A binder for this site on the cyanophage baseplate Pam3 plug gp18 domain-containing protein had to deal with two kinds of chemistry side by side. Leucine, valine and tryptophan side chains offered greasy surface to bury, while a neighbouring loop presented carboxylates and polar backbone that would need new partners if water were displaced. Nothing here was measured: every structure and outcome is a prediction.

The target sequence was: MQTIPLQAIPNQRFSVEIAGVDWIFTLKVANQTMFCDIERDGEVLITGIRLVANTPIIPYCYLKQGINLVFLTENDALPWYEEFTKTQSLVYWSNEDGSSANKGGD

The starting design, a helical minibinder of 85 residues, was: DNVYKFVQLFLFFASSPEDEAYAKSMFDILRDKNVTDEEADEYVSKYNAKLIRQIKAAKSSNEAKQYLAKFYNDFLEFLKKKRAQ

In silico complex, binder last:
């Protein structure tokens, strides 16, 4: 399981290489709620998706194939930027001993 | 919010048709028992901190799935005890 390091700031945009493919994440706050835009390999997968706890971020119909991601939070707390350096982690699972969780989606 | 969040998280680690069948069994059992959002949210929000730490420390997807399966079975016992009151 791989952790994507995040800053504890309300808005950030960064790139990360996952399994040889460039991903771009934009995390943002609106009305005390966090949202995300995701690009993969130069293509927009999804924009403005609300971040939720302990559930794959990208719905299957947008992901189509490949790796998904999860915000792991304690006590089902919603993802919130102040916790990104504390108790909350953005993770994905590499296929070191099995396939990713994106098969069968949502 | 979502009654079946731990089933969705188990599917995140699923690597075989057997894993998918087990996840379906989890879903079917919870549905057949008429598990409410309140029951699931109470258990998840109160007791998942150890599970999340275990998943973060897991050495393999199989290990993470084992922690999730234990959490699910513990939830069923919690539910049985709570409903008997």
């Amino acid at each position: 399981m791989q952790t994507i390091p995040l800053q504890a700031i309300p808005n950030q945009r960064f790139s990360v290489e996952i399994a040889g493919v460039d991903w771009i994440f934009t995390l943002k706050v609106a009305n005390q709620t966090m949202f995300c835009d995701i690009e993969r390999d130069g293509e927009v997968l999804i924009t403005g998706i609300r971040l939720v706890a302990n559930t794959p971020i990208i719905p299957y119909c947008y992901l189509k194939q490949g790796i998904n991601l999860v915000f792991l939070t304690e006590n089902d707390a919603l993802p919130w930027y102040e916790e990104f350096t504390k108790t909350q982690s953005l993770v994905y699972w590499s296929n070191e001993d099995g396939s990713s969780a994106n098969k069968g989606g949502d | 919010d979502n009654v079946y969040k731990f089933v969705q998280l188990f599917l995140f680690f699923a690597s075989s048709p057997e894993d998918e069948a087990y996840a379906k069994s989890m879903f079917d059992i919870l549905r057949d028992k008429n598990v409410t959002d309140e029951e699931a949210d109470e258990y998840v929000s109160k007791y998942n901190a150890k599970l999340i730490r275990q998943i973060k420390a897991a050495k393999s997807s199989n290990e993470a799935k084992q922690y999730l399966a234990k959490f699910y079975n513990d939830f069923l016992e919690f539910l049985k005890k709570k409903r008997a009151q």

The binder met the target mainly through its first and third helices. Each new design was made from the best one so far, the parent, and compared with it. All edits are to the binder.

The first design made the edit F12→N in the first helix, where the phenylalanine had lain against the target's P56, N68, L69, V70, Y92 and W93. This was predicted to destabilize the complex severely, and no reliable binding arrangement emerged. A small polar amide was probably a poor substitute for a broad ring on such a largely nonpolar patch.

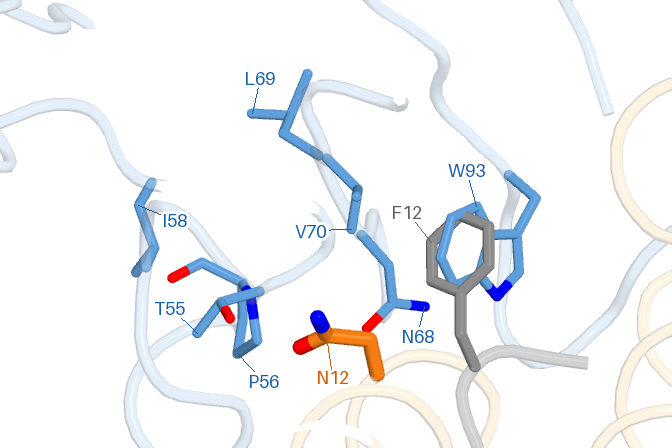
F12→N near the target's P56, V70 and W93, with the old side chain in gray, the new one in orange and target residues in blue. Here and below, any dashes link polar atoms that lie close in one sampled model; a bond that most other predictions lack is treated as absent in the text.

The next design paired L9→Y with F12→V, replacing that same ring and a leucine that rested on the target's V70 and L72. It came out far behind in the prediction and could not be placed with confidence. Valine may have left the ring's space underfilled, or tyrosine may have crowded the leucine's, but the two effects could not be separated.

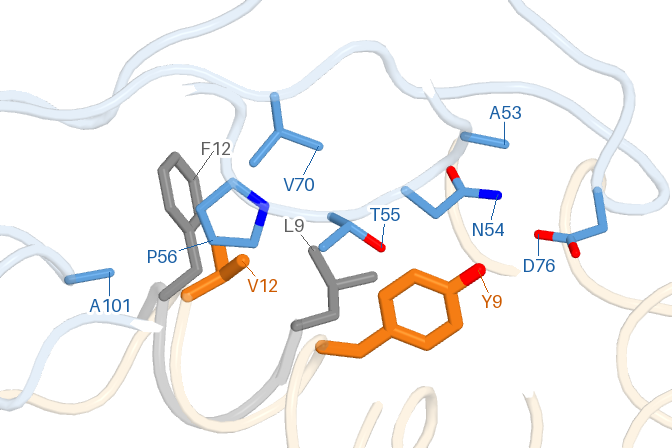
L9→Y and F12→V, laid onto the parent's pose, near the target's N54, P56 and V70.

S15→Q, V44→N and S60→Y came together. Of the two loop serines, S15 had no lasting partner and S60 only grazed the target's D97, while V44 in the third helix leaned on the target's D76. The result was expected to be a much weaker binder. With no dependable model, the cause remained open between bulkier loops and the loss of the valine contact.

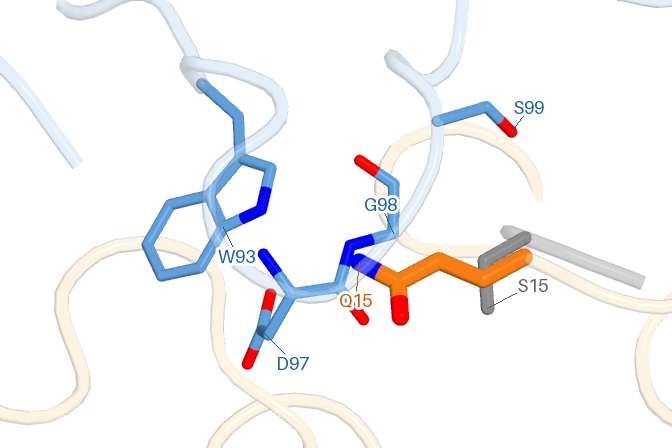
S15→Q, laid onto the parent's pose, near the target's W93, D97 and G98.

F12→M was combined with S15→E, changing the ring beside the target's V70 and W93 and the unengaged serine. These edits were predicted to diminish binding. Methionine kept most of the ring's partners but lost Y92, and the glutamate just brushed the target's N95 and D97. The binder shifted: its L11 reached the target's Y60 and its I52 reached N54, but its L9 left V70 and its N48 traded N75 for a hydrogen bond to D76. A flexible chain may have covered the patch without holding the helix as the ring did, although the added charge could also have contributed.

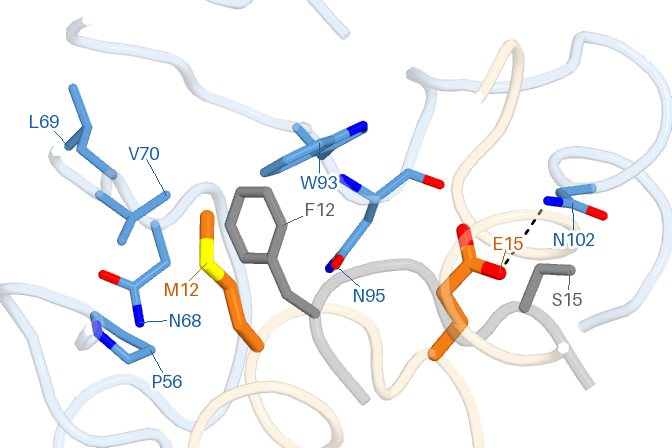
F12→M and S15→E among the target's P56, V70, W93 and N95.

A14→F altered a loop alanine that made only glancing contact with the target's S100. The prediction put this design far behind the parent, with no trustworthy pose. So slight a contact did not explain the result; perhaps the loop could not accommodate a large ring.

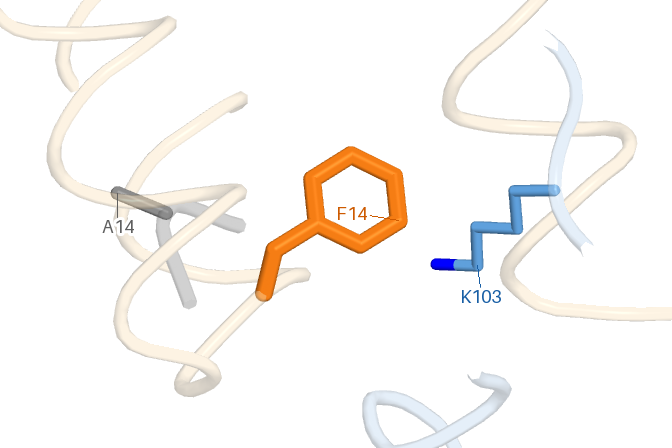
A14→F with the target's K103.

L9→I and K56→E followed. The leucine sat on the target's V70 and L72, while the lysine, in the third helix, lay along L72 and hydrogen-bonded to S89 and the backbone of T87. Together the edits were predicted to destabilize the complex greatly, leaving its geometry uncertain. Glutamate cannot donate hydrogen bonds as lysine does and would face an already acidic target, though isoleucine's different branching might also have spoiled the fit.

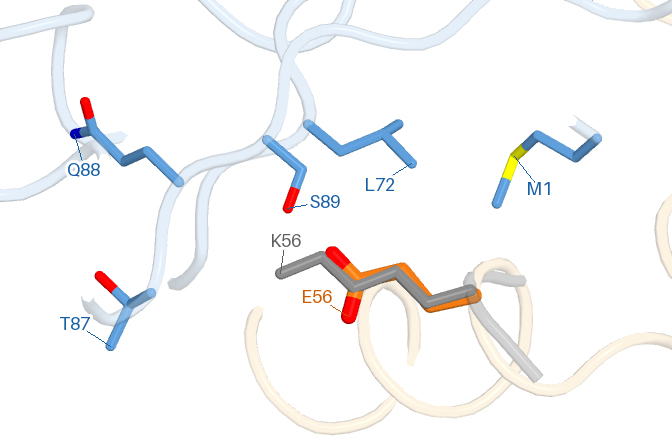
K56→E, laid onto the parent's pose, near the target's L72, T87 and S89.

Another design carried F13→V and E20→Q. The phenylalanine touched the target's M1 and W93, whereas the glutamate, in the second helix, stayed clear of the interface. A much weaker binder was expected, and no convincing complex formed in the model. Valine's short reach was the likelier cause, although it was not tested alone.

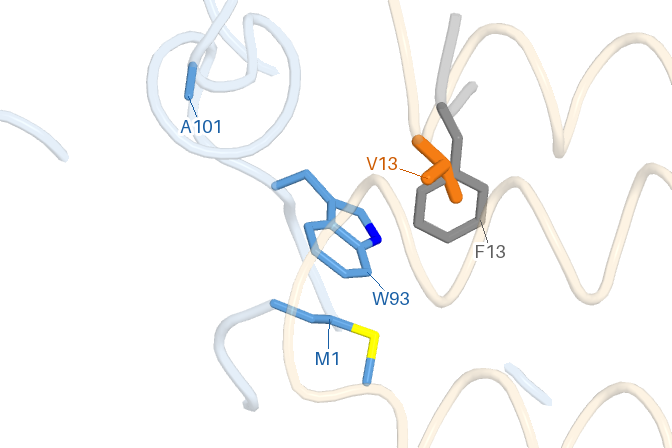
F13→V beside the target's M1 and W93.

S45→K changed a third-helix serine that only skimmed the target's N75 and D76. This edit was predicted to boost binding, and the design became the parent. Residue 45 now made a hydrogen bond to N75 through its backbone. No salt bridge appeared, so the lysine may have helped by settling the helix against this loop, or through a general attraction to its negative charge.

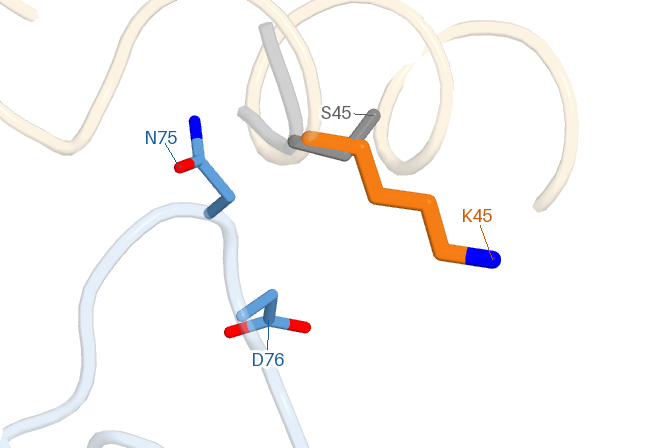
S45→K beside the target's N75 and D76.

N2→L and K82→R altered residues near the two ends of the binder, neither in regular contact with the target. The pair came out behind in the prediction. R82 remained uninvolved and L2 lightly touched the target's D76, while the binder's K5 and V44 lost their packing against that aspartate. A greasy newcomer may have disturbed this polar corner.

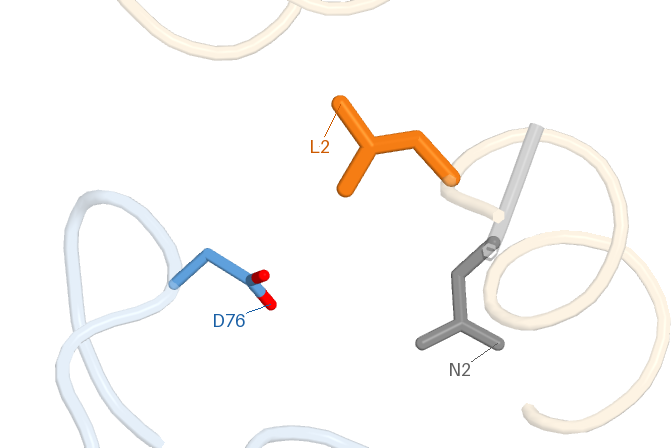
N2→L near the target's D76, with the parent laid onto the new pose.

Q8→N, S15→D and K46→L were tried as a set. The glutamine, in the first helix, grazed the target's T55 and P56, the serine had no regular partner, and the lysine grazed the target's N75. The set was predicted to diminish binding. N8 kept only a faint touch on P56, D15 brushed the target's S100, and L46 made no lasting contact. The binder's F13 also lost W93 and its N48 lost N75, suggesting a loosening on both helices that could not be assigned to one edit.

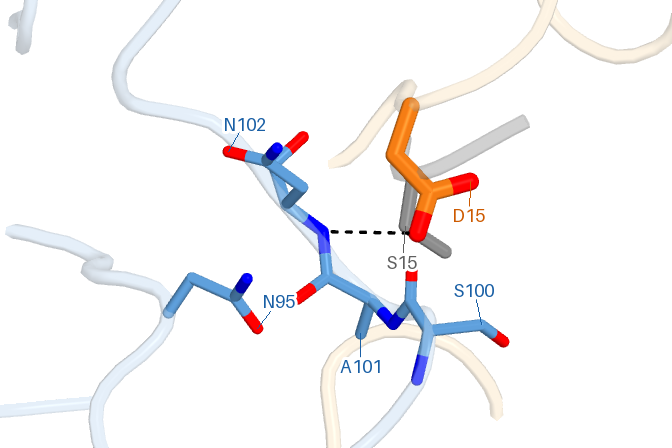
S15→D near the target's N95, S100 and N102.

L9→R and F12→L came next. In this parent the leucine met the target's N54 and V70, and the ring covered its usual patch along with V91. The prediction was a large destabilization, without a credible pose. Arginine would have brought charge to a partly nonpolar spot, and leucine lacked the ring's flat face; either might have been enough.

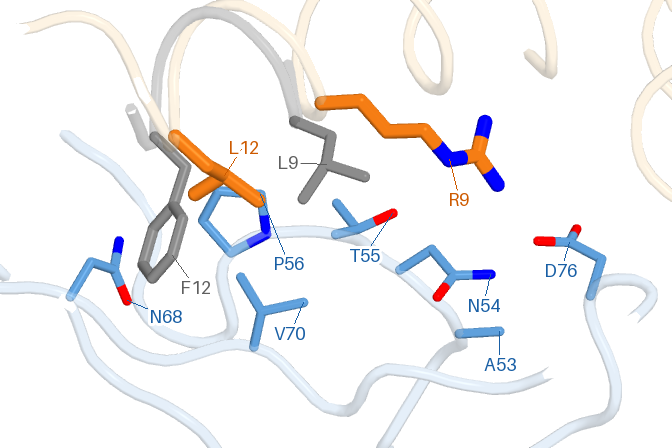
L9→R and F12→L, laid onto the parent's pose, near the target's N54, P56 and V70.

K5→H replaced a first-helix lysine that lay against the target's D76, formed a salt bridge with it and hydrogen-bonded to the backbone of A53. This design was expected to be a far weaker binder. Histidine merely rested on the target's N54. The binder's N48 exchanged N75 for a hydrogen bond to D76, and its F12 lost V91. The rigid ring apparently could not supply the polar links that had joined this position to both target loops.

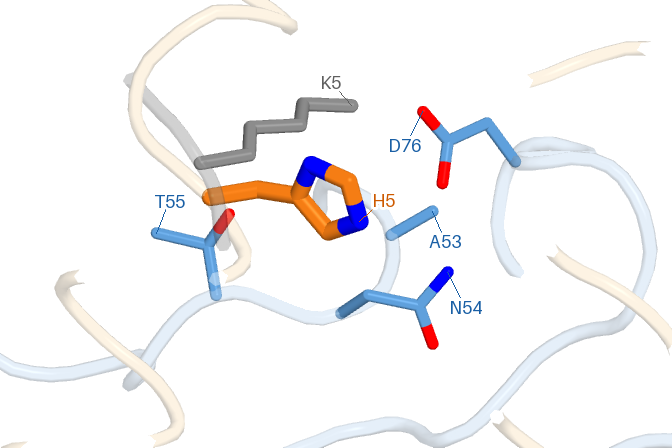
K5→H among the target's A53, N54, T55 and D76.

K45→S, A49→W and R53→W all fell in the third helix. Residue 45 had its backbone bond to the target's N75, the alanine sat against E74, and the arginine formed a salt bridge with E74. The design finished far behind in the prediction and had no well-defined placement. Besides undoing an earlier gain, it removed a charge pair and probably forced too much bulk against the acidic loop.

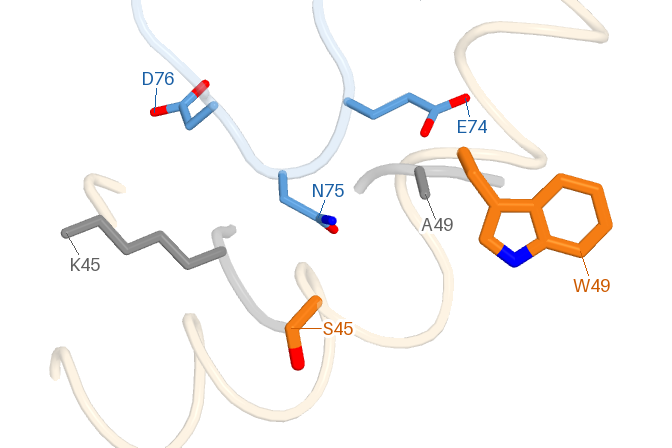
A49→W and K45→S beside the target's E74, N75 and D76.

F13→Y, I55→L and S61→E were then combined. The phenylalanine touched the target's M1 and W93, the isoleucine skimmed M1 and L72, and the serine, in the fourth helix, lay on W93. These edits were predicted to destabilize the complex. Yet Y13 and E61 kept the old partners, L55 settled onto L72, and the binder's K56 gained packing against the target's S89. The contacts did not account for the loss, though a hydroxyl and a carboxylate near the tryptophan may have been costly to shield from water.

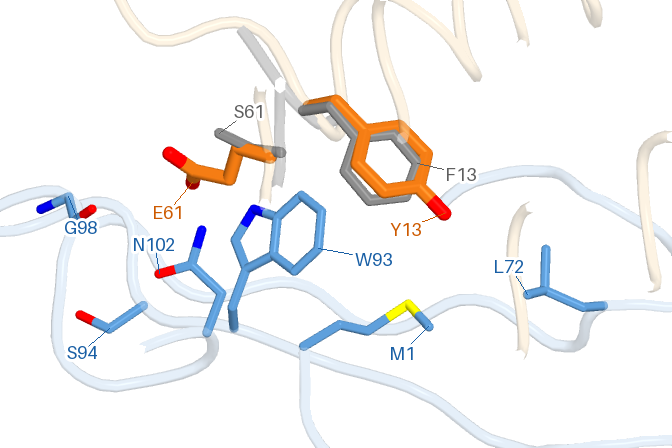
F13→Y and S61→E around the target's M1, W93 and G98.

Q8→N was also made alone, shortening the glutamine that grazed the target's T55 and P56. It was predicted to diminish binding sharply. The asparagine only brushed P56, and the binder's K5 lost its packing against the target's D76. These changes seemed small for so large an effect, but the shorter amide may have sat poorly alongside K5.

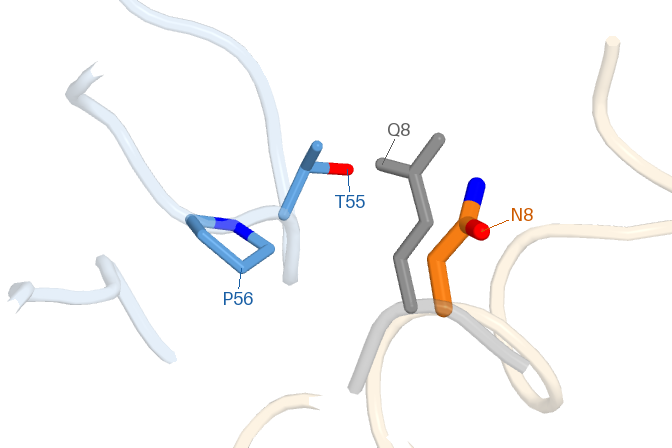
Q8→N beside the target's T55 and P56.

I52→N changed a third-helix isoleucine that lay across the target's L72, T73 and E74. The outcome was an expected binder far weaker than the parent, with no reliable docking geometry. The amide presumably failed to replace the nonpolar cover that isoleucine gave the end of this strand.

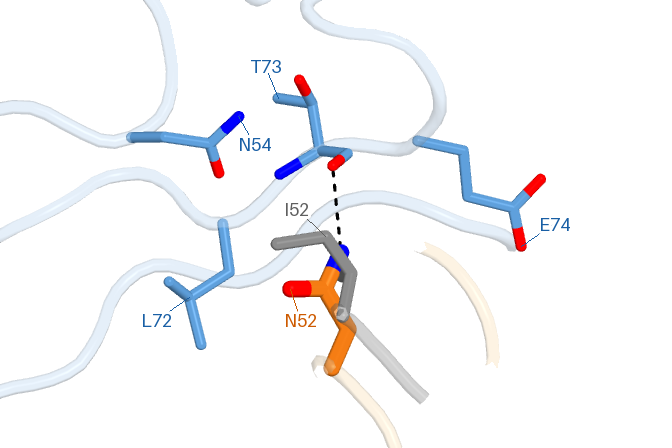
I52→N near the target's L72, T73 and E74.

L11→M accompanied S61→I. The leucine, in the first helix, had no consistent target contact, and the serine lay on the target's W93. This design came out ahead in the prediction and became the parent. M11 stayed off the interface, but I61 reached the target's D97 and G98 as well as W93, and the backbone of the binder's F12 gained a hydrogen bond to W93. Better nonpolar cover of the tryptophan was a plausible reason, consistent with the earlier glutamate result, although a contribution from M11 could not be excluded.

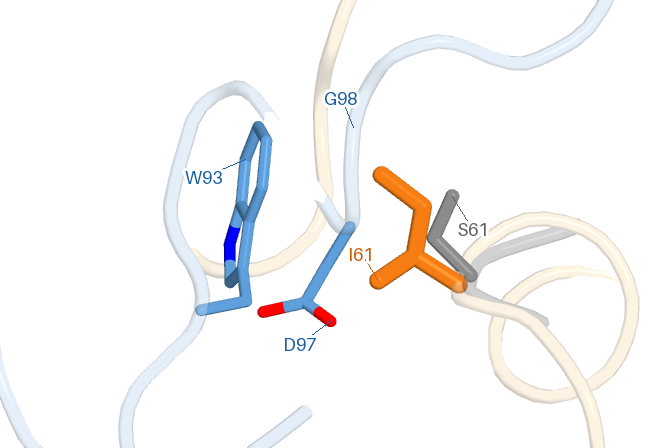
S61→I beside the target's W93, D97 and G98.

K5→N, Q8→N and S60→T were made together. The lysine held its salt bridge to the target's D76 and its bond to the A53 backbone, the glutamine grazed T55 and P56, and the serine had no lasting partner. The combination was predicted to stabilize the complex and was kept. N5 gave up the salt bridge but hydrogen-bonded to the target's T55, D76 and A53 backbone, while N8 now nestled against T55. T60 stayed free, and the binder's V44 gained contact with the target's N75. Since Q8→N had done badly in designs retaining K5, the two short amides may have fitted as a pair, though no edit was isolated in this parent.

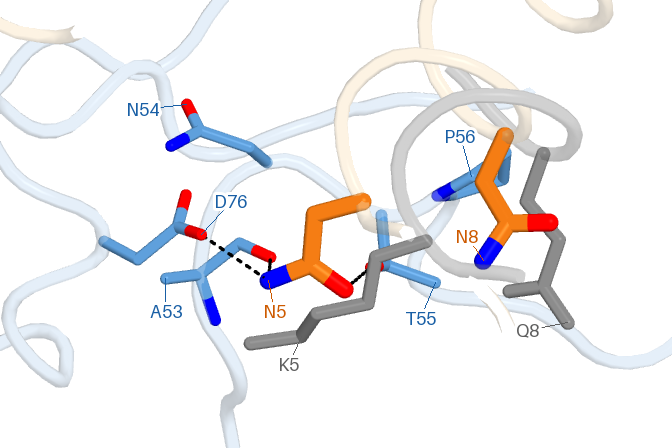
K5→N and Q8→N among the target's A53, T55, P56 and D76.

That design was the best overall, carrying K5→N, Q8→N, L11→M, S45→K, S60→T and S61→I. It was expected to be a much stronger binder than the starting design, and its interface was modelled with confidence.

Its sequence was: DNVYNFVNLFMFFASSPEDEAYAKSMFDILRDKNVTDEEADEYVKKYNAKLIRQIKAAKTINEAKQYLAKFYNDFLEFLKKKRAQ

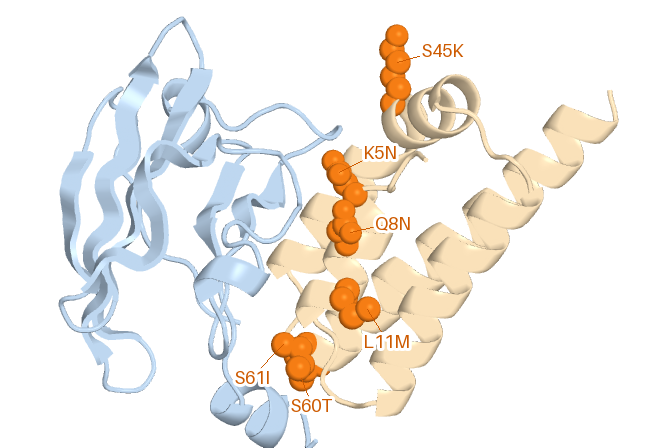
The whole final complex, with the target in pale blue, the binder in pale orange and the side chains that differ from the start as orange spheres.

Overall, the predictions favored a nonpolar centre: phenylalanine at binder position 12 over the target's P56, V70 and W93, and isoleucine at 52 across L72 to E74. Polar replacement of either was predicted to be very damaging. With less certainty, because their edits came in groups, they favored binder L9 on the target's V70 and L72, F13 between M1 and W93, and isoleucine at 61 against W93.

At the polar edge, the predictions favored a side chain at binder position 5 that could bond to both the target's A53 backbone and D76, as lysine and asparagine did and histidine did not. Asparagine at 8 was favored only in the design that also had it at 5. Along the third helix, they favored lysine at 45, and the best design retained N48 against the target's N75, a small A49 and a positive R53 facing E74, and K56 bonding to the T87 backbone. They argued against a large ring at binder position 14 and, more tentatively, against bulky aromatics facing E74 and new acidic residues at 15, 56 or 61.